Researcher: The target is a DUF4440 domain-containing protein from Actinomycetes, and the site spans several strands with neighbouring loops and helices.

Target sequence: MTTDIERLRRSFEQAELNADTGALQTLLADDFRSIGDQGYLLSKAQWIGKFADFAYLSLDSSDVEVCGYEHAAIVRYVQHSRSTWRGQRMAATTRVSQTWVEQAGGWRLAGIQFSTLDPAEVAG

Starting nanobody: QVQLQESGGGLVQAGGSLRLSCAASGTTISNYNMGWYRQAPGKQREWVAGISIDGFTAYADFVKGRFTISRDNAKNTVFLQMNSLKPEDTAVYYCNRIPSQFNLEPGPWGKGTQVTVSS

In silico complex, binder last:
Amino acid sequence: MTTDIERLRRSFEQAELNADTGALQTLLADDFRSIGDQGYLLSKAQWIGKFADFAYLSLDSSDVEVCGYEHAAIVRYVQHSRSTWRGQRMAATTRVSQTWVEQAGGWRLAGIQFSTLDPAEVAG
Amino acid sequence: QVQLQESGGGLVQAGGSLRLSCAASGTTISNYNMGWYRQAPGKQREWVAGISIDGFTAYADFVKGRFTISRDNAKNTVFLQMNSLKPEDTAVYYCNRIPSQFNLEPGPWGKGTQVTVSS
Repeated sequence: MTTDIERLRRSFEQAELNADTGALQTLLADDFRSIGDQGYLLSKAQWIGKFADFAYLSLDSSDVEVCGYEHAAIVRYVQHSRSTWRGQRMAATTRVSQTWVEQAGGWRLAGIQFSTLDPAEVAG
Repeated sequence: QVQLQESGGGLVQAGGSLRLSCAASGTTISNYNMGWYRQAPGKQREWVAGISIDGFTAYADFVKGRFTISRDNAKNTVFLQMNSLKPEDTAVYYCNRIPSQFNLEPGPWGKGTQVTVSS
């Protein structure tokens, strides 16, 4: 179970890096929500739709922890991302929490939440 | 909550310069990638320039080489230096955060500041 969830986390990460909207349609639960670092809420359609103008350049994940339950798993990690929106480059360092749920037909990502890490705290 | 106050607009002849300011309150702009947008009458609001948290700048093709974005995090302020202004630069100018992996839309809009460039 932990190995399967870590594989799913990497598949999600790869789908984001490649803007693979087909893979994202399969990995995300129909009622998926993201919560941004300032509380902004996105639906599955909005999360996938962002790749029309947005692209990840790199995703470097560390300190990955998988906590498994009978029909759910919580994944936590630190991620440094580099990305672009219409040619504007940007970067972020966040602590991330993912909620995976077991559904008929397999595991789906039901939620992802971001908290921006203070640069001073990250550097310390 | 978050308030953005744009200023520095006005009437200027073609070829002239203006410096726009965006003072923010209710938030710390050093935590955001910030940008300037503009909207001419009857047109959609369009992105003009951006500056990332780590200082990387980018510009729309129609203003490249003429405009310079900067920020002063200590004053919680973003600036747009506009040189070699053309009549087609006439618009209301707004500042806001730019879309990111977290948020698809800019936040709430301020009133903006009118820039009018006469021929």

Modeller: Every structure and binding effect here is computed rather than measured, and may be mistaken. Numbering is sequential along each chain, without an antibody scheme. Initially, the binder's CDR2 lies along target Gln88 to Met90, while CDR3 reaches target aromatics including Tyr40, Phe54, Tyr56 and Trp85.

Researcher: What does the first round's binder mutation, N103D in CDR3, do?

Modeller: It ranks worse. Asn103 rests against target Tyr40, and with aspartate the binder cannot be placed reliably. The new charge may be awkward near target Asp37.

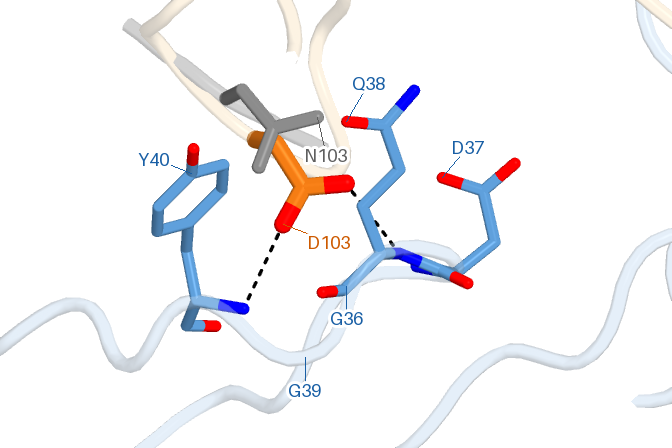
N103D beside target Gly36 to Tyr40, with the old side chain gray, the new one orange and target residues blue. The close-ups each come from a single predicted structure, whose polar contacts are dashed; only those that persist from model to model count as bonds in the text.

Researcher: What about N33F, F56L and N103M together?

Modeller: They rank far worse than the start. The original residues touch target Met90, Arg89 and Tyr40, respectively. The variant has no dependable pose, so the loss cannot be traced to one contact.

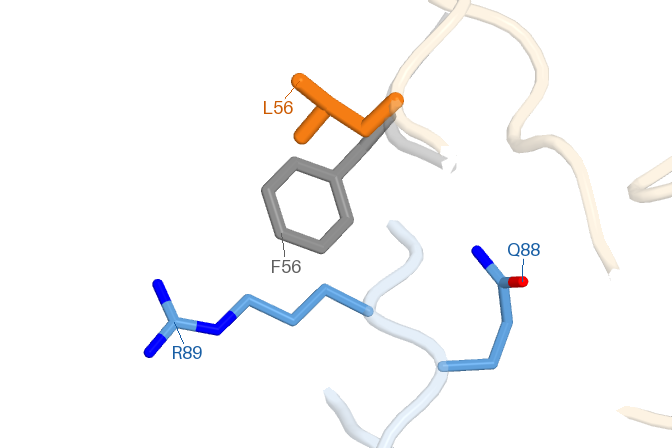
F56L overlaid on the earlier pose, near target Gln88 and Arg89.

Researcher: And D54E, in CDR2?

Modeller: That ranks better and becomes the best design so far. Asp54 only grazes target Ala91, whereas glutamate packs against it. The charge is unchanged, so the reach of the extra methylene probably helps.

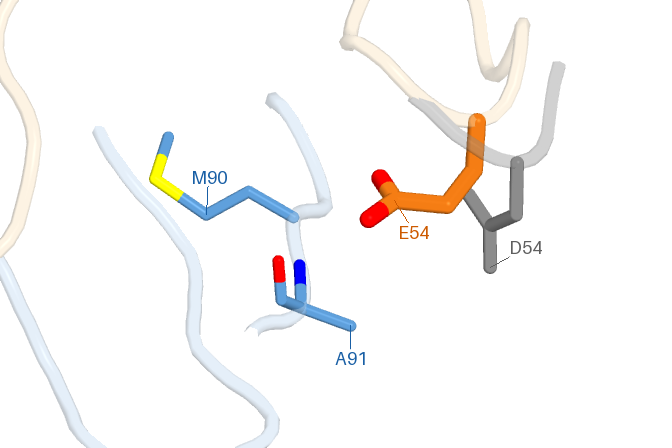
D54E beside target Met90 and Ala91.

Researcher: With Glu54 kept, how do N33D, S52R and N103Y fare?

Modeller: They bring a large predicted loss. Binder Asn33 and Ser52 both lie against target Met90, and Asn103 against target Tyr40. Putting two charges beside a hydrophobic methionine may be costly, though no trustworthy pose emerges to show it.

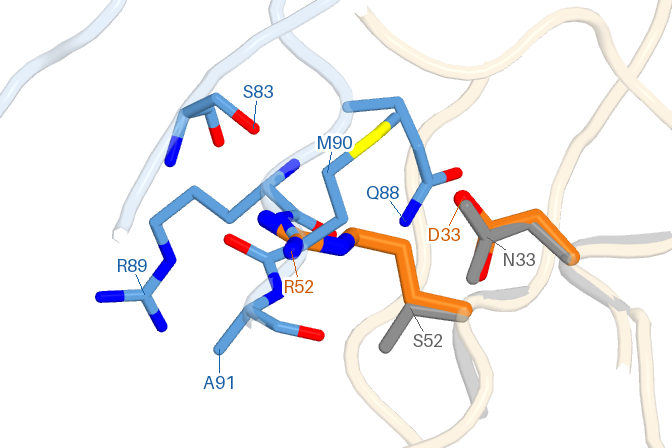
S52R and N33D overlaid on the earlier pose, near target Gln88 to Ala91.

Researcher: Next come I98L, F102Q and N103D, all in CDR3. What happens?

Modeller: The combination ranks better, and all three carry forward. Leu98 keeps target Gln88 and trades Trp85 for Met90. Gln102 retains the phenylalanine's contacts with target Gly36 and Phe114, leaves Asp37 and Ala92, and adds the target's Trp47. Asp103 still touches target Tyr40 and now hydrogen-bonds to the backbone of Asp37 and Gln38, despite Asp37's like charge. Elsewhere, binder Asn33 gains a hydrogen bond to target Ala91's backbone.

Backbone amides make good partners for a carboxylate. Since N103D alone ranks worse, the accompanying changes may let it reach them, but no single mutation can take the credit.

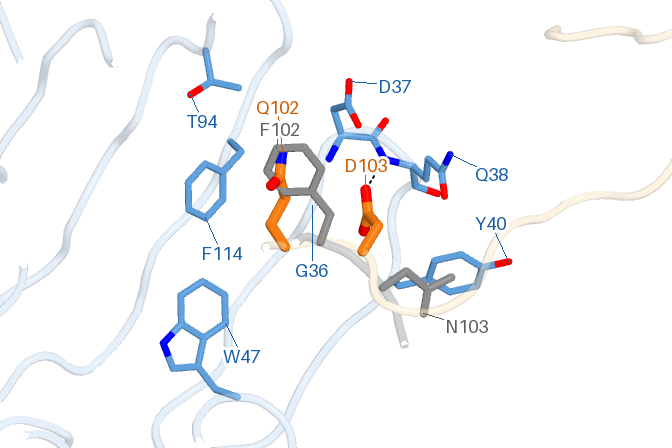
F102Q and N103D among target Gly36, Asp37, Gln38, Tyr40, Trp47 and Phe114.

Researcher: What do N31H, N33F and Q101L do to that design?

Modeller: It ranks far worse with them, and has no credible placement. Beforehand, Asn31 touches target Asp118, Gln101 meets target Phe54 and Tyr56, and Asn33 bonds to target Ala91. A phenylalanine side chain cannot make that bond, which is one possible cause.

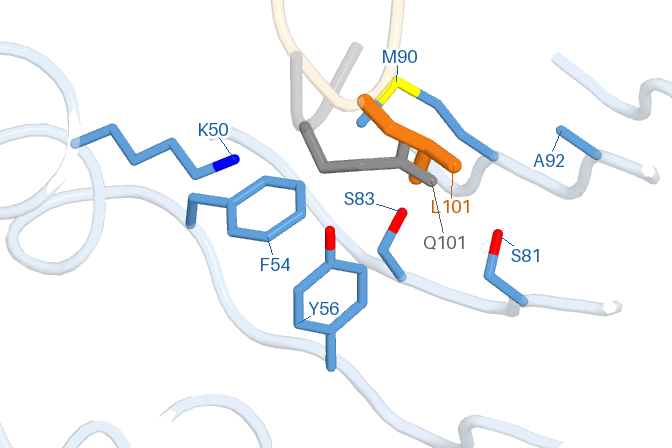
Q101L near target Lys50, Phe54 and Tyr56.

Researcher: And Q101P alone?

Modeller: A large predicted gain makes this the best design so far. Proline keeps the contacts with target Phe54 and Tyr56, and adds packing and a backbone hydrogen bond with Lys50. Binder Pro99 and Leu104 also reach target Phe54, and Asp103 bonds to target Tyr40's backbone, although Gln102 leaves target Gly36. Proline's ring suits aromatic surfaces, and its rigidity may hold CDR3 in a matching shape.

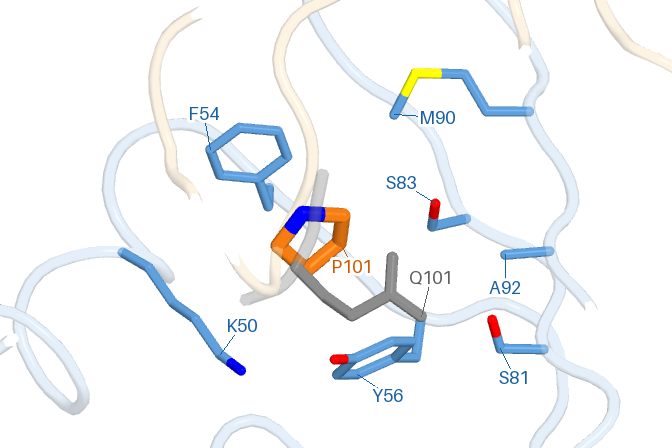
Q101P near target Lys50, Phe54 and Tyr56.

Researcher: How does T57D, in CDR2, compare?

Modeller: It ranks about the same and is not kept. Either residue only brushes target Gln88, so the charge probably has little to act on. Binder Ala58 loses its backbone hydrogen bond to that glutamine without evident cost.

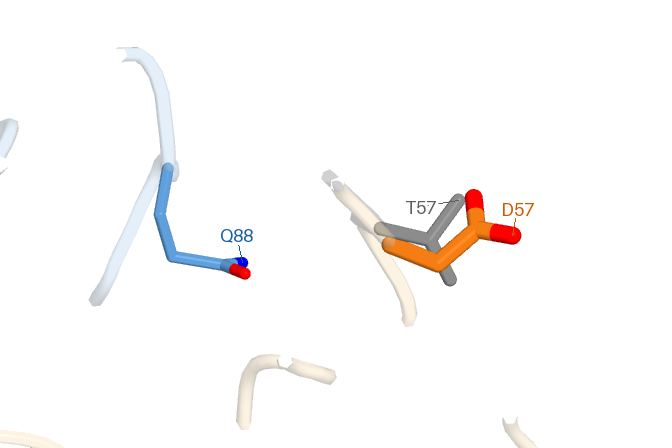
T57D beside target Gln88.

Researcher: What about N31Y, A58Y and G107E?

Modeller: This round ranks far worse. Position 31 loses target Asp118, position 58 moves from target Gln88 to Glu121, and Glu107 hydrogen-bonds to target Tyr40, which glycine hardly reaches. The whole binder shifts, separating its Asn33 from target Met90 and Ala91. The new contacts apparently cannot repay those lost.

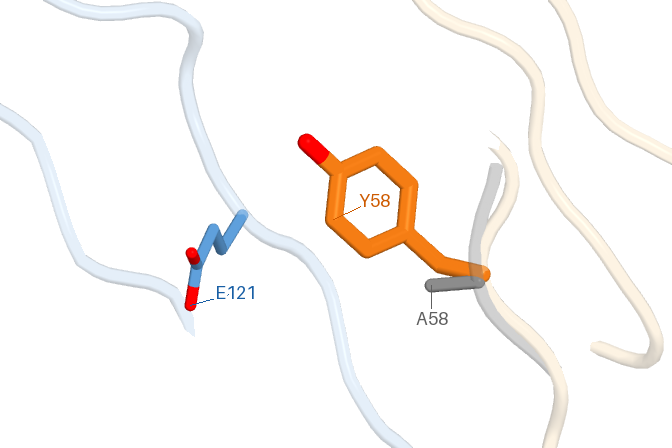
A58Y near target Glu121, with the old binder overlaid on the new pose.

Researcher: What does P101T do?

Modeller: The ranking is essentially unchanged, and proline stays. Threonine gives up target Lys50 but still packs against Phe54 and Tyr56, and hydrogen-bonds to the latter. That bond may offset what is lost.

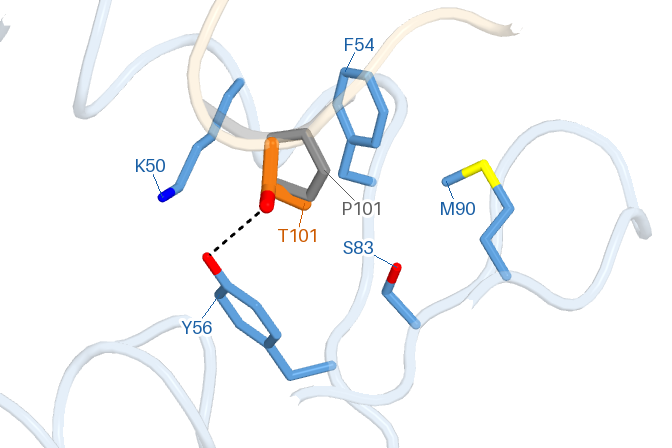
P101T beside target Lys50, Phe54 and Tyr56.

Researcher: And N31F, N33D and A58V?

Modeller: The predicted loss is large. The original residues contact target Asp118, Met90 and Gln88, respectively, and the variant finds no convincing pose. Every set replacing binder Asn33 so far ranks far worse, which suggests it matters, though none changes it alone.

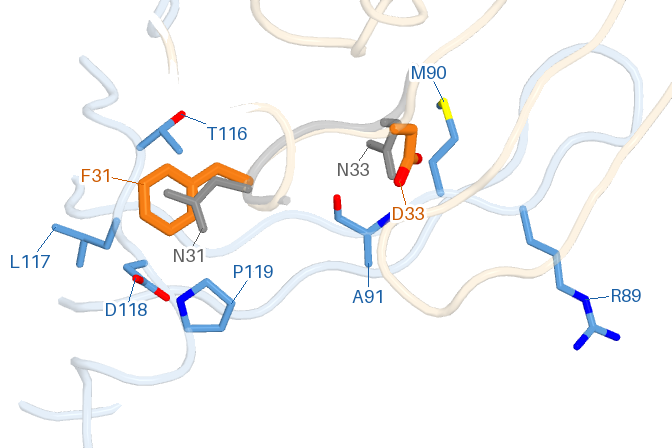
N31F and N33D overlaid on the earlier pose, near target Met90, Ala91 and Asp118.

Researcher: How do P99S, E105G and P106E fare in CDR3?

Modeller: Together they rank far worse. Pro99 sits against target Phe54 and Trp85, while serine merely skims Phe54 and Met90. Position 105 stays peripheral. Binder Glu106 and Gly107 gain backbone hydrogen bonds to target Tyr40, but Asp103 loses its hold there. Removing two prolines and adding a glycine may also loosen the loop.

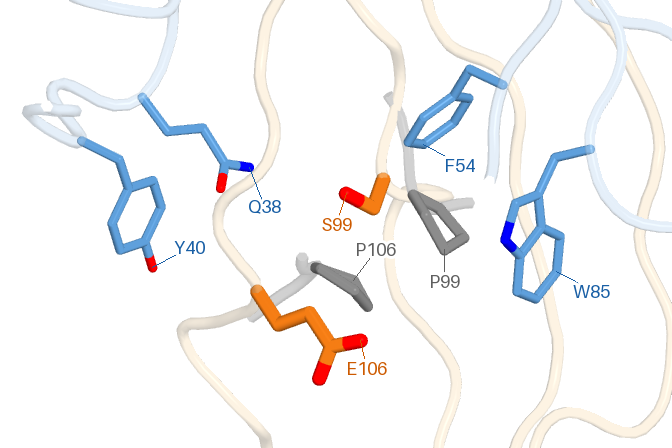
P99S and P106E with target Gln38, Tyr40, Phe54 and Trp85.

Researcher: What comes of I53G, R97S and D103Y?

Modeller: They give a large predicted loss, with no reliable pose. Ile53 and Arg97 pack against target Ala91 and Gln38, respectively, and shorter residues probably forfeit that. Tyrosine also removes the carboxylate that faces the target backbone at Asp37, Gln38 and Tyr40. Any of these could contribute.

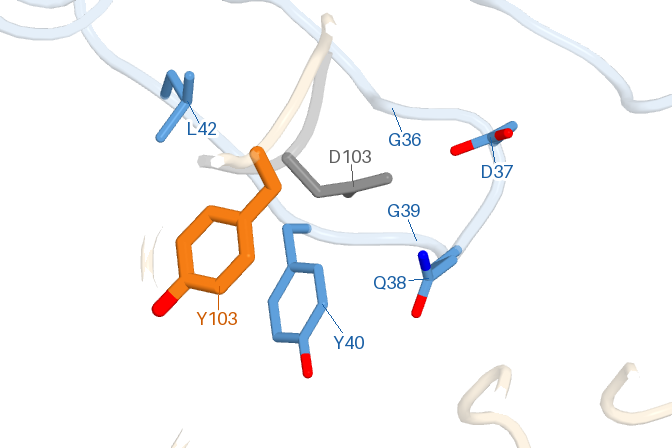
D103Y beside target Gly36 to Tyr40 and Leu42.

Researcher: And I53H, P101R and G107V?

Modeller: That set ranks far worse. It alters Ile53 beside target Ala91, Pro101 against target Lys50, Phe54 and Tyr56, and Gly107 at the interface's edge. Arginine may be too long, or repelled by the lysine, but the placement is too uncertain to tell.

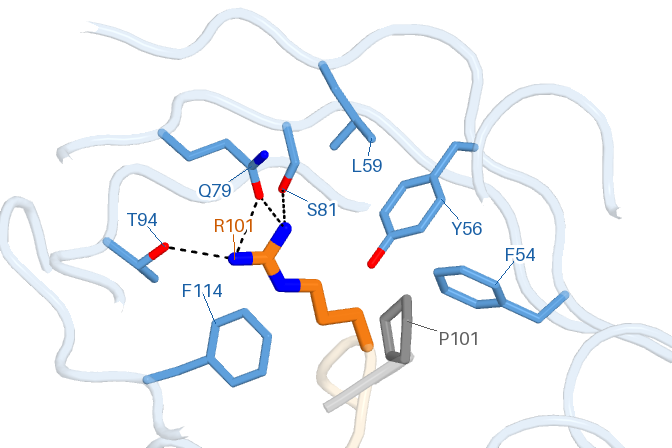
P101R near target Phe54, Tyr56, Ser81 and Phe114.

Researcher: What about A58G?

Modeller: It comes out about level, so alanine stays. Glycine keeps the backbone hydrogen bond to target Gln88 and loses the packing, suggesting that the methyl group adds little.

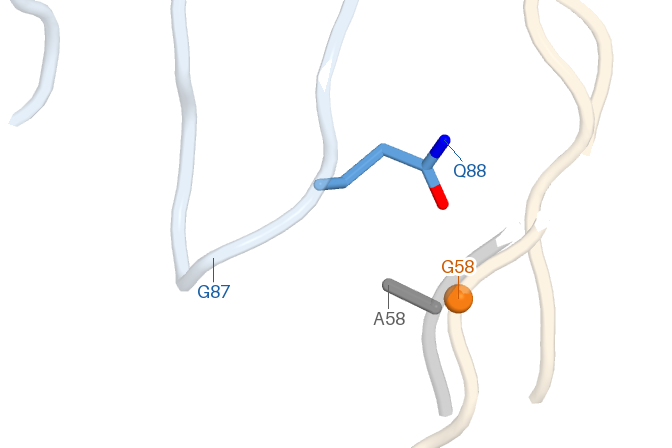
A58G beside target Gly87 and Gln88.

Researcher: And N31R, in CDR1?

Modeller: There is no clear predicted gain or loss, and it is not adopted. Arginine keeps the contact with target Asp118 and adds Thr116. Despite the opposite charges, no salt bridge appears, which may explain the flat result.

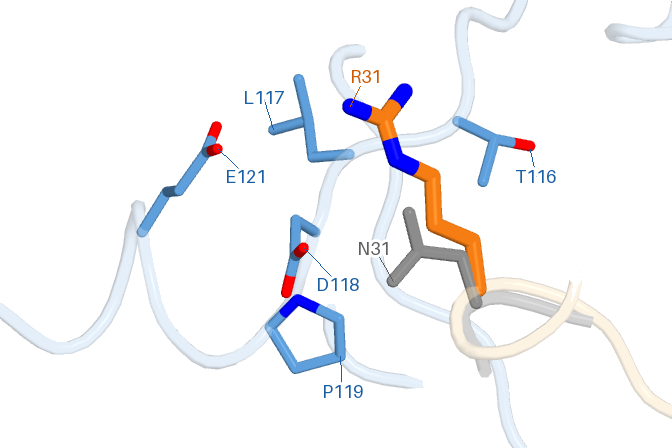
N31R near target Thr116 and Asp118.

Researcher: Which design is best overall?

Modeller: The one carrying D54E, I98L, Q101P, F102Q and N103D. It ranks far better than the start, and its interface is confidently predicted.

Final sequence: QVQLQESGGGLVQAGGSLRLSCAASGTTISNYNMGWYRQAPGKQREWVAGISIEGFTAYADFVKGRFTISRDNAKNTVFLQMNSLKPEDTAVYYCNRLPSPQDLEPGPWGKGTQVTVSS

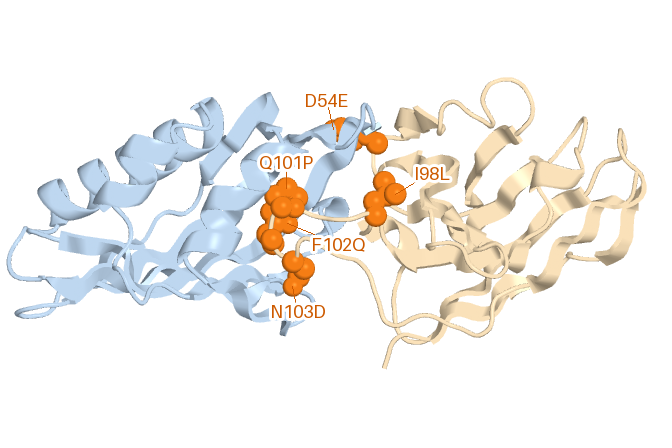
The final complex, with the target pale blue, the binder pale orange and side chains that differ from the start as orange spheres.

Researcher: What does this target want from a binder?

Modeller: The predictions favor compact CDR3 residues against the target's aromatics: Pro99 on Phe54 and Trp85, and proline or threonine at 101 on Phe54 and Tyr56. They favor Asp103 bonding to the target backbone around Gln38, but only in the designs that also carry Glu54, Leu98 and Gln102.

Outside CDR3, they prefer the longer Glu54, which reaches target Ala91 and, in the final model, forms a salt bridge with target Arg82. The small, neutral Asn33 also seems worth keeping beside target Met90 and Ala91.

N31R, T57D and A58G are each tolerated without predicted gain. The predictions disfavor combinations that replace Asn33, strip CDR3 of Pro99 and Pro106, or put bulky side chains at binder positions 58, 101 or 103, although each mutation's share in those losses is unresolved.